# Reshaping a nanobody against RecX

Our starting design is a nanobody, and it has no settled way of sitting on its target, the bacterial regulatory protein RecX. Every structure and every change in binding we discuss is computed, and none is measured.

The target: MLHWIKKRTTLKSYARQLPLFLKKRYGKHKRYSAEEIKTSIQKAGFDNSFIEYAYAIFMSRTEFGGLKQKNQDIEDYDTLRKKIAKSFFSGNTSFTIHDVLESAFIPKK

The starting binder: QVQLVESGGALVQPGGSLRLSCAASGFTLGDGTMRWYRQAPGKEREWVAGMELDDGYTSYEDSVKGRFTISRDDARNTVYLQMNSLKPEDTAVYYCNVILDGSYWGQGTQVTVSS

This is the structural model for those sequences.
């Protein structure tokens, strides 16, 4: 129950806030590396407990495949993206980095 | 095996130009993401420029926009960084990087901008 709340809060931050950090630090791209994603999560202070979802949002299928080959405990790319799409993109599993950036914002106050 | 070899680093005067090369082997420039990074003494490695290999989309860090241009030559399997109007703050080791099934790095090439 606490794990579910933490997961949903974290995934929302990956979908709504992390994209603007990635764009600011690395420029606008169709994909980001695992290192870029991990560094942005660390530097921005996001929770890293669900980082495979950030990888599924921001990496290409090919790059994720290489990551999964080295760490086979990770769920497959399509399963992770389906879960993200259900929660944040109205079930559209074909969402792009452009779509993610269009829906993202950083709360500033 | 994927390999990247940078070249073209040199000592130049402020206002000068250099072209860096990143020769790739073990894969063809067709899908993936090429990046240039730089690291000055005592600083973190920072992103400079990037290119999506499938459609040629490019982007640049703000301090180099208008001065640096990333390009490629598919026949030579090589990516370039043309650096114009060089400043002392551009002094760094420049690395190329490719994102494929993982992240692969070259050894770096030294650029020094000094009077």
């Amino acid at each position: 129950m606490l794990h579910w709340i933490k997961k949903r809060t974290t995934l929302k931050s990956y979908a709504r806030q992390l994209p603007l950090f990635l764009k600011k630090r690395y420029g606008k791209h169709k994909r980001y590396s695992a290192e870029e994603i991990k560094t942005s999560i660390q530097k921005a202070g996001f929770d890293n407990s669900f980082i495979e979802y950030a990888y599924a949002i921001f990496m290409s299928r090919t790059e994720f495949g290489g990551l999964k080959q080295k760490n086979q405990d990770i769920e497959d790319y399509d399963t992770l993206r389906k879960k993200i799409a259900k929660s944040f993109f109205s079930g559209n599993t074909s969402f792009t980095i452009h779509d993610v950036l269009e829906s993202a914002f950083i709360p500033k106050k | 095996q994927v390999q990247l070899v940078e070249s073209g680093g040199a000592l130049v005067q402020p206002g000068g130009s250099l072209r860096l090369s990143c020769a790739a082997s073990g894969f063809t420039l067709g899908d993936g993401t090429m990046r240039w990074y730089r690291q000055a003494p005592g600083k973190e490695r920072e992103w400079v420029a990037g290119m999506e290999l499938d459609d040629g989309y490019t982007s640049y860090e703000d301090s180099v926009k208008g001065r640096f241009t990333i390009s490629r030559d598919d026949a030579r399997n090589t990516v370039y960084l043309q650096m114009n109007s060089l400043k002392p703050e551009d002094t760094a080791v420049y690395y190329c990087n490719v994102i494929l099934d993982g992240s692969y790095w070259g050894q770096g090439t030294q650029v020094t901008v000094s009077s």

Residues are numbered sequentially along each chain, without antibody numbering conventions. Mutations are always in the binder, and each design builds on the running best.

## I99L

We begin in CDR3, where I99 has no partners we can assign. Scoring I99L suggests poorer binding. Rearranging this hydrophobic side chain leaves the placement uncertain, so contacts offer no explanation.

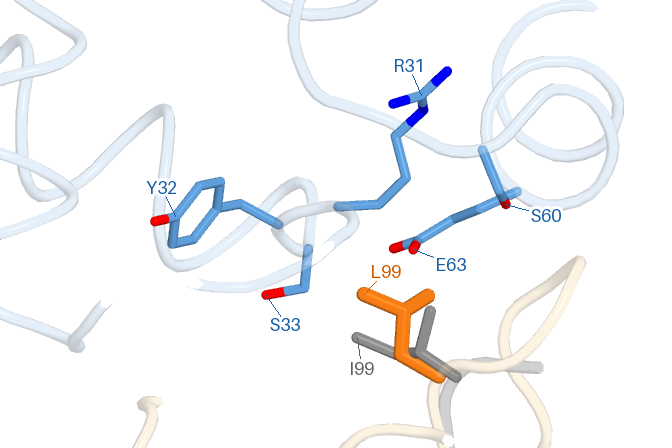
I99L with target R31, Y32, S33, S60 and E63; close-ups show old side chains in gray, new in orange and target residues in blue. Throughout, dashed lines are the polar contacts of just the one model drawn; the description keeps to bonds found in a majority of the models.

## G32W

G32, in CDR1, likewise has no known partner. If G32W is introduced, binding is predicted to weaken. No clear pose emerges, and the loop may miss glycine's flexibility.

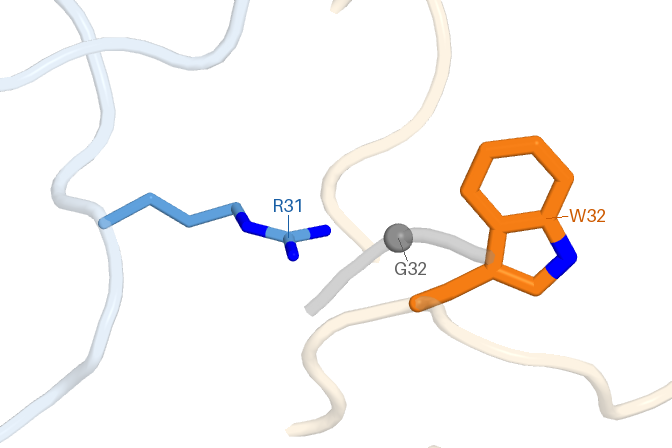
G32W with target R31.

## G30D, Y57S and L100E

Here we change one residue in each CDR, none with established contacts. What these mutations do to modelled binding is weaken it. The more polar surface finds no definite position, and we keep the starting design.

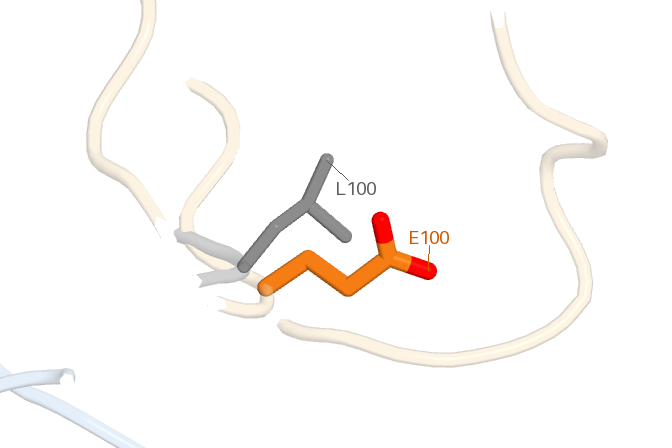
L100E, with no target residue near enough to draw.

## E52D, S59G and I99F

Next we shorten E52 and S59 in CDR2 and make position 99 aromatic, still without known contacts. Against the target, this variant is predicted to perform worse than the running best. Its placement is too uncertain to tell us why.

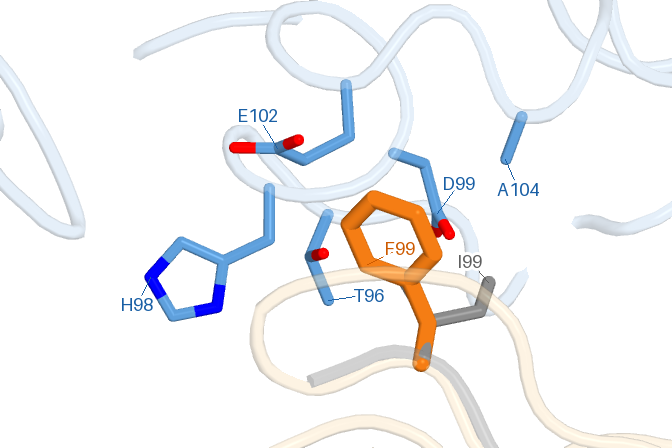
I99F with target T96, H98, D99, E102 and A104.

## S59D

Now we replace just S59, a small hydroxyl side chain with no assigned partner. S59D is expected to improve binding, and it becomes the running best.

We now have a pose to read, in which D59 hydrogen-bonds to the backbone of target K28. That residue lies in a basic loop with target H29, K30 and R31, so a negative charge plausibly helps settle the binder there.

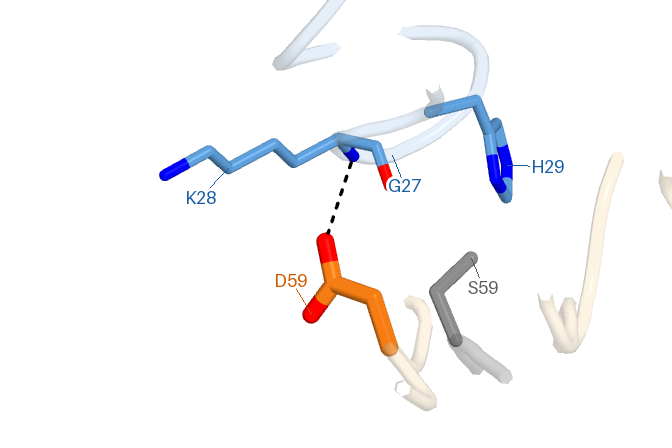
S59D with target G27, K28 and H29.

## Y57F, L100P and G102P

Y57 rests against target K28, while L100 and G102 graze target S60 and E63, respectively. Per the model, these mutations probably impair recognition severely. The pose becomes uncertain again. Two prolines may distort CDR3, though we cannot separate that from losing the tyrosine hydroxyl.

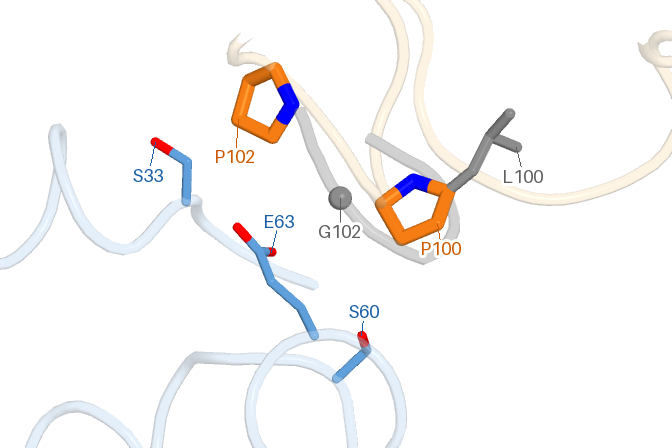
L100P and G102P with target S33, S60 and E63.

## D31E and G50P

D31, in CDR1, forms a salt bridge with target R31, and G50, in CDR2, brushes target H29. Scoring this pair suggests much poorer binding. No reliable pose survives. Proline may strain the backbone at 50, or the longer acid may fit badly.

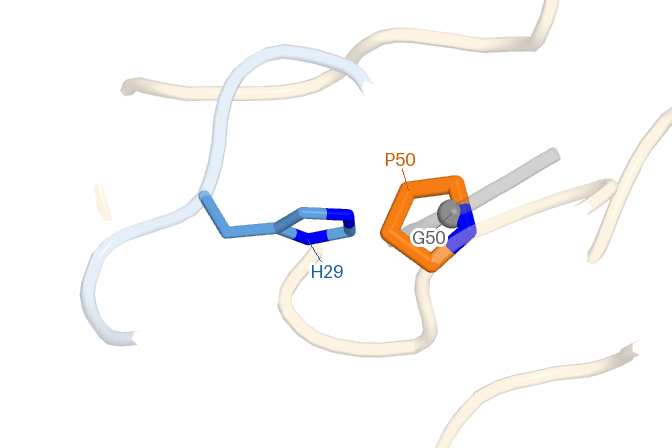
G50P with target H29.

## D59S and L100R

D59 holds the backbone of target K28, and L100 lies lightly against target S60. If D59S and L100R are introduced, predicted binding falls sharply. The binder loses its defined position. Removing an acid and adding a base could both be unfavorable near a basic loop.

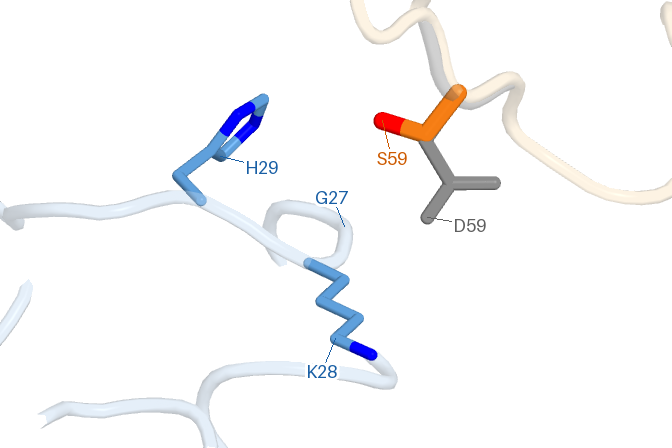
D59S with target G27, K28 and H29.

## G50V and S103D

G50 skims target H29, and S103, in CDR3, skims target S33 and E63. What this pair does to computed binding is weaken it greatly, leaving no trustworthy pose. Valine may crowd position 50, while aspartate may repel target E63.

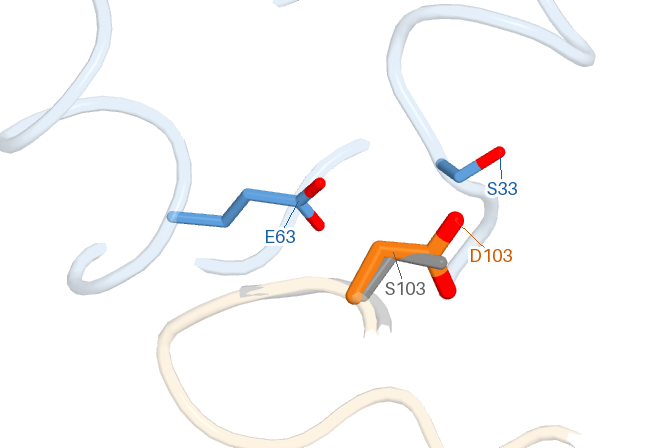
S103D with target S33 and E63.

## G50T, D54R and G102K

D54, in CDR2, makes a salt bridge with target K30; the two glycines only graze target H29 and E63. Against the target, this variant is predicted to perform far worse than the running best. Its placement is unresolved. Charge reversal beside target K30 is a likely contributor, though the glycine replacements could matter too.

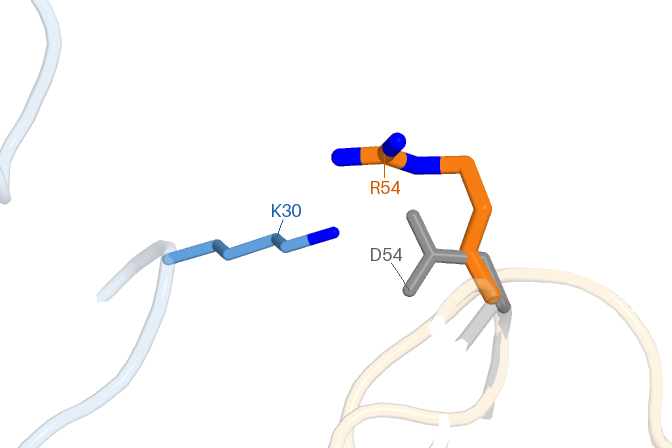
D54R with target K30.

## D31N

We return to D31 and its salt bridge with target R31, this time removing the charge while preserving size. D31N is expected to leave binding about as it is. N31 makes only faint contact with that arginine, suggesting that the salt bridge contributes little. The running best keeps D31.

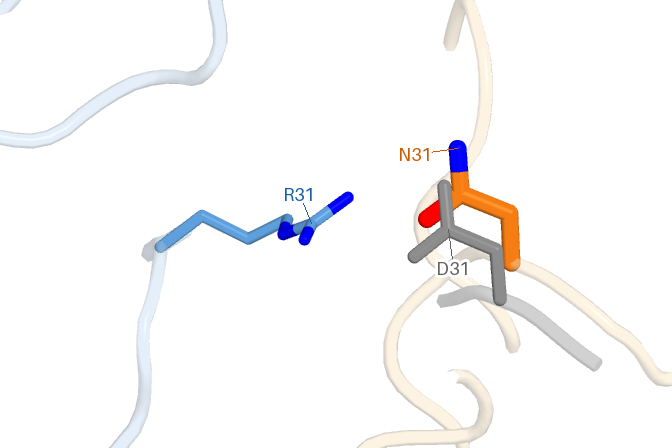
D31N with target R31.

## T33S, I99L and L100K

T33, in CDR1, nestles against target H29 and R31. I99 lies on target R31, Y32 and S33, and L100 just reaches target S60. Per the model, these mutations probably enhance recognition, and all three go forward.

Binder S33 keeps its contact with target R31, L99 meets target Y32, S33 and E63, and K100 has no steady partner. Elsewhere, D31 trades its salt bridge for a backbone hydrogen bond with target R31, and binder R35 gains packing against target E36. The interface may be settling more comfortably, but no single mutation earns the credit. Notice that I99L alone fared worse in the starting design.

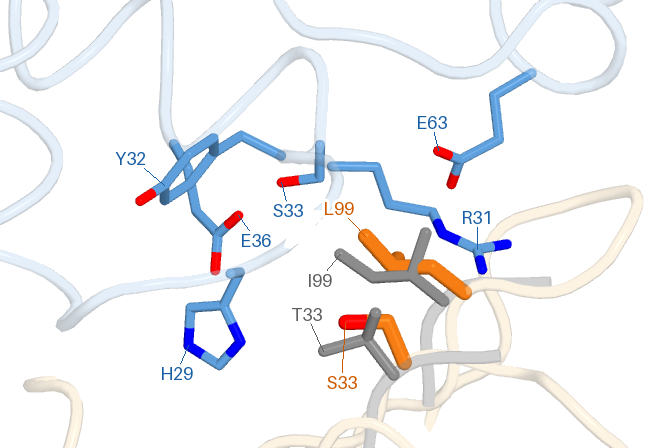
I99L and T33S with target H29, R31, Y32, S33, E36 and E63.

## D31E

D31 now has that backbone hydrogen bond with target R31. Scoring D31E alone suggests poorer binding. The bond disappears, and E31 hardly reaches the arginine. Since asparagine was tolerated earlier, length may matter more here than charge.

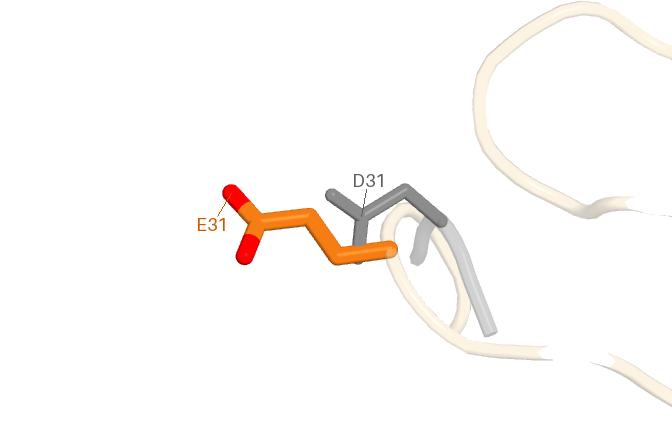
D31E, with no target residue near enough to draw.

## R35K

Binder R35, in CDR1, lies against target H29 and E36, makes a salt bridge with the latter, and hydrogen-bonds to the backbone of target R31. If R35K is introduced, binding is predicted to weaken substantially.

Lysine keeps the salt bridge and the histidine contact but loses the backbone bond and the packing on target E36. Binder D31 and S33 also lose their hold on target R31. Arginine's broad guanidinium group apparently links several partners in a way lysine's single amine cannot.

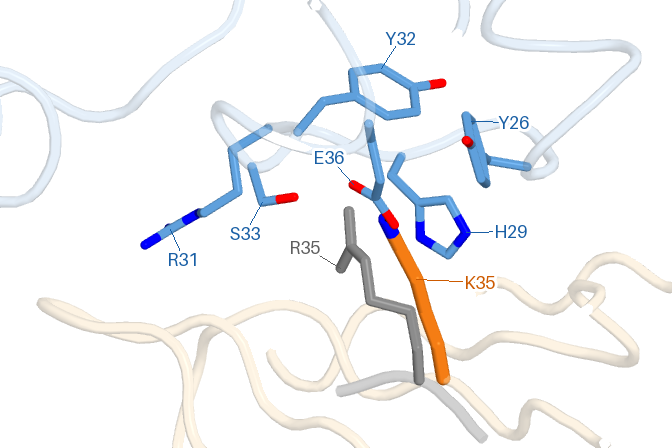
R35K with target Y26, H29, R31, Y32, S33 and E36.

## Y57E and G102A

Y57 leans on target K28, and G102 is at the edge of contact with target E63. What these mutations do to predicted binding is strengthen it, so we carry both forward.

E57 has no persistent partner, and A102 still only grazes target E63, so direct contacts do not explain the gain. Glutamate might attract the basic loop from a distance, or alanine might steady CDR3.

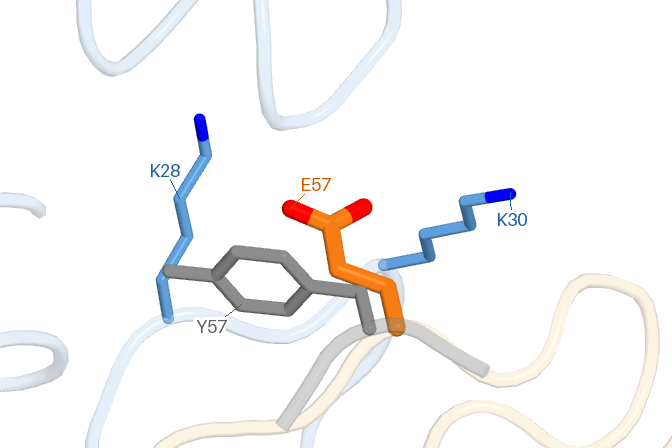
Y57E with target K28 and K30.

## D59S

D59 still hydrogen-bonds to the backbone of target K28, and here we revert it alone. Against the target, the D59S variant is predicted to perform worse than the running best. Serine also bonds to that backbone, which suggests that aspartate's advantage comes from its charge or a stronger bond.

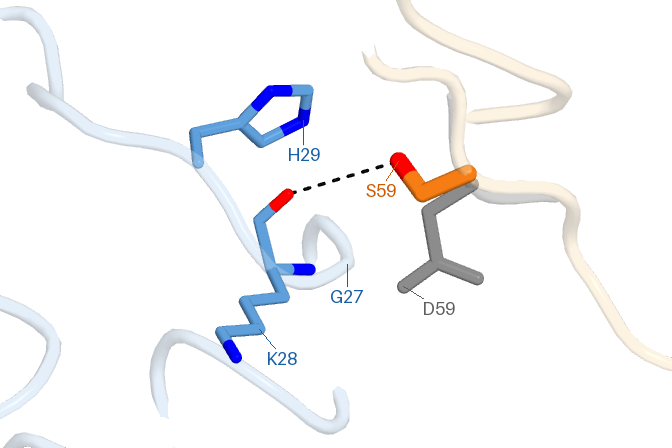
D59S with target G27, K28 and H29.

## G50N and D101Q

G50 has only a glancing contact with target H29, as does D101, in CDR3, with target T62 and E63. This pair is expected to weaken binding considerably.

Yet N50 hydrogen-bonds to the backbone of target K28 and to target H29, against which it also packs, while Q101 rests on target T62. Meanwhile, binder E52 loses its packing on target H29. The new side chain at 50 may disturb a better arrangement, although D101Q could share the cost.

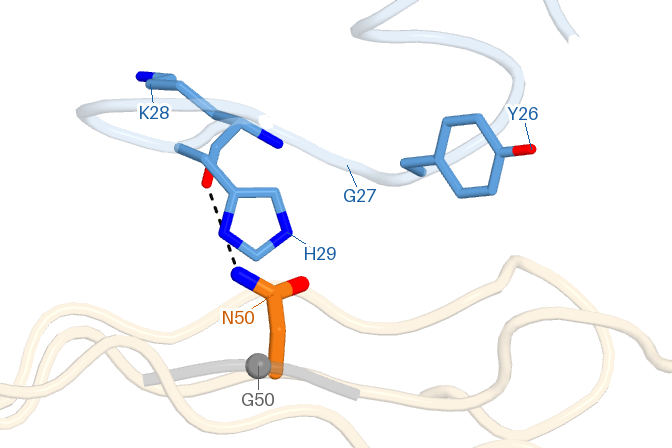
G50N with target Y26, G27, K28 and H29.

## S33I, D59S and A102E

Binder S33 sits against target R31, D59 bonds to the backbone of target K28, and A102 brushes target E63. Per the model, these mutations probably impair recognition badly, and the pose is no longer dependable. D59S is already unfavorable alone; crowding at 33 and repulsion from target E63 may add to it.

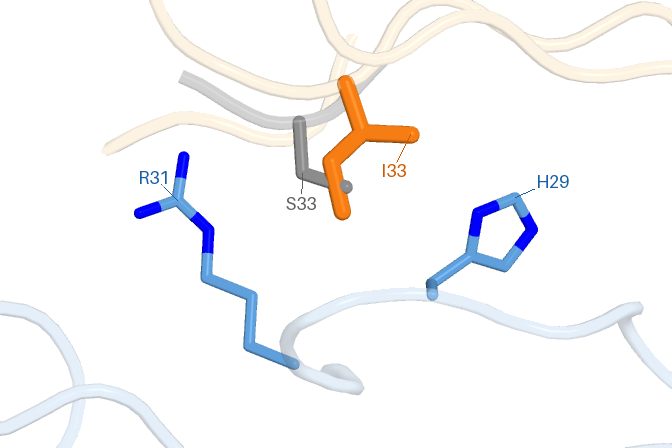
S33I with target H29 and R31.

## E52P and D101T

E52 lies against target H29 and K30, hydrogen-bonding to the histidine and to the lysine's backbone. D101 skims target T62 and E63. Scoring this pair suggests far poorer binding, with no clear pose. Proline cannot reproduce glutamate's hydrogen bonds, a plausible cause, though D101T may contribute.

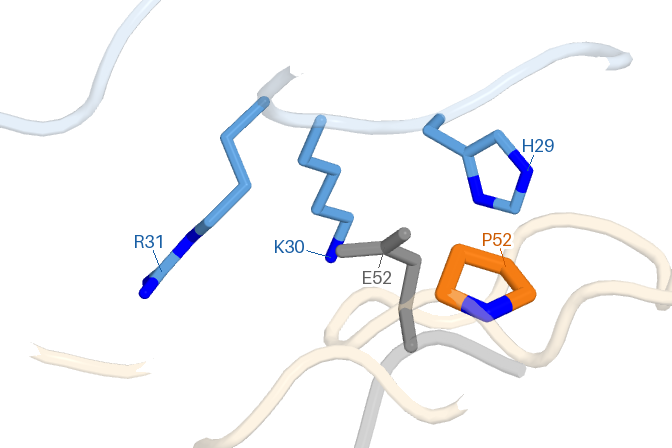
E52P with target H29, K30 and R31.

## What RecX wants from a binder

The best design overall carries T33S, Y57E, S59D, I99L, L100K and G102A. It has a confidently modelled interface and is predicted to bind far better than the start.

Its sequence: QVQLVESGGALVQPGGSLRLSCAASGFTLGDGSMRWYRQAPGKEREWVAGMELDDGETDYEDSVKGRFTISRDDARNTVYLQMNSLKPEDTAVYYCNVLKDASYWGQGTQVTVSS

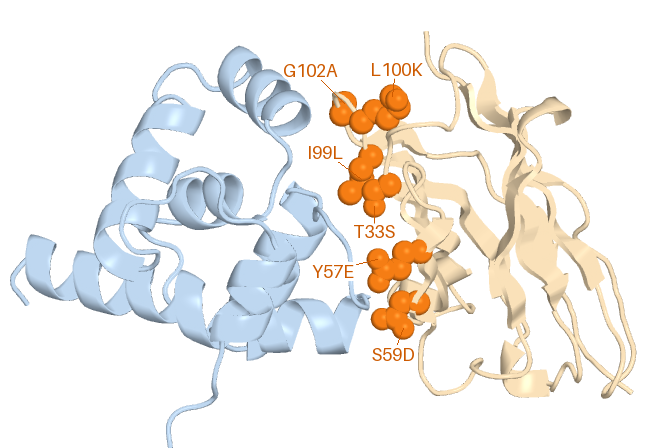
The whole final complex, with the target pale blue, the binder pale orange and side chains that differ from the start as orange spheres.

The predictions favor an acidic CDR2 facing the target's basic loop. Binder D59 bonds to the backbone of target K28, E52 engages target H29 and K30, and D54 and D55 form salt bridges with target K30. They also favor arginine at 35, linking that loop to target E36 on a helix.

Around target R31, the preferred binder residues are compact: aspartate at 31, where asparagine was tolerated, and serine at 33. Hydrophobic L99 covers target R31, Y32 and S33. The framework contributes too, though we never vary it: Y37 and W47 pack against target Y26, Y37 hydrogen-bonds to target E36, and E44 forms salt bridges with target R25 and K43.

The clearest things to avoid, on these predictions, are lysine at 35, glutamate at 31 and serine at 59. With less certainty, because those mutations came in groups, they also favor keeping glycine at 50, adding no prolines to the binding loops, and keeping positive charge away from target K30.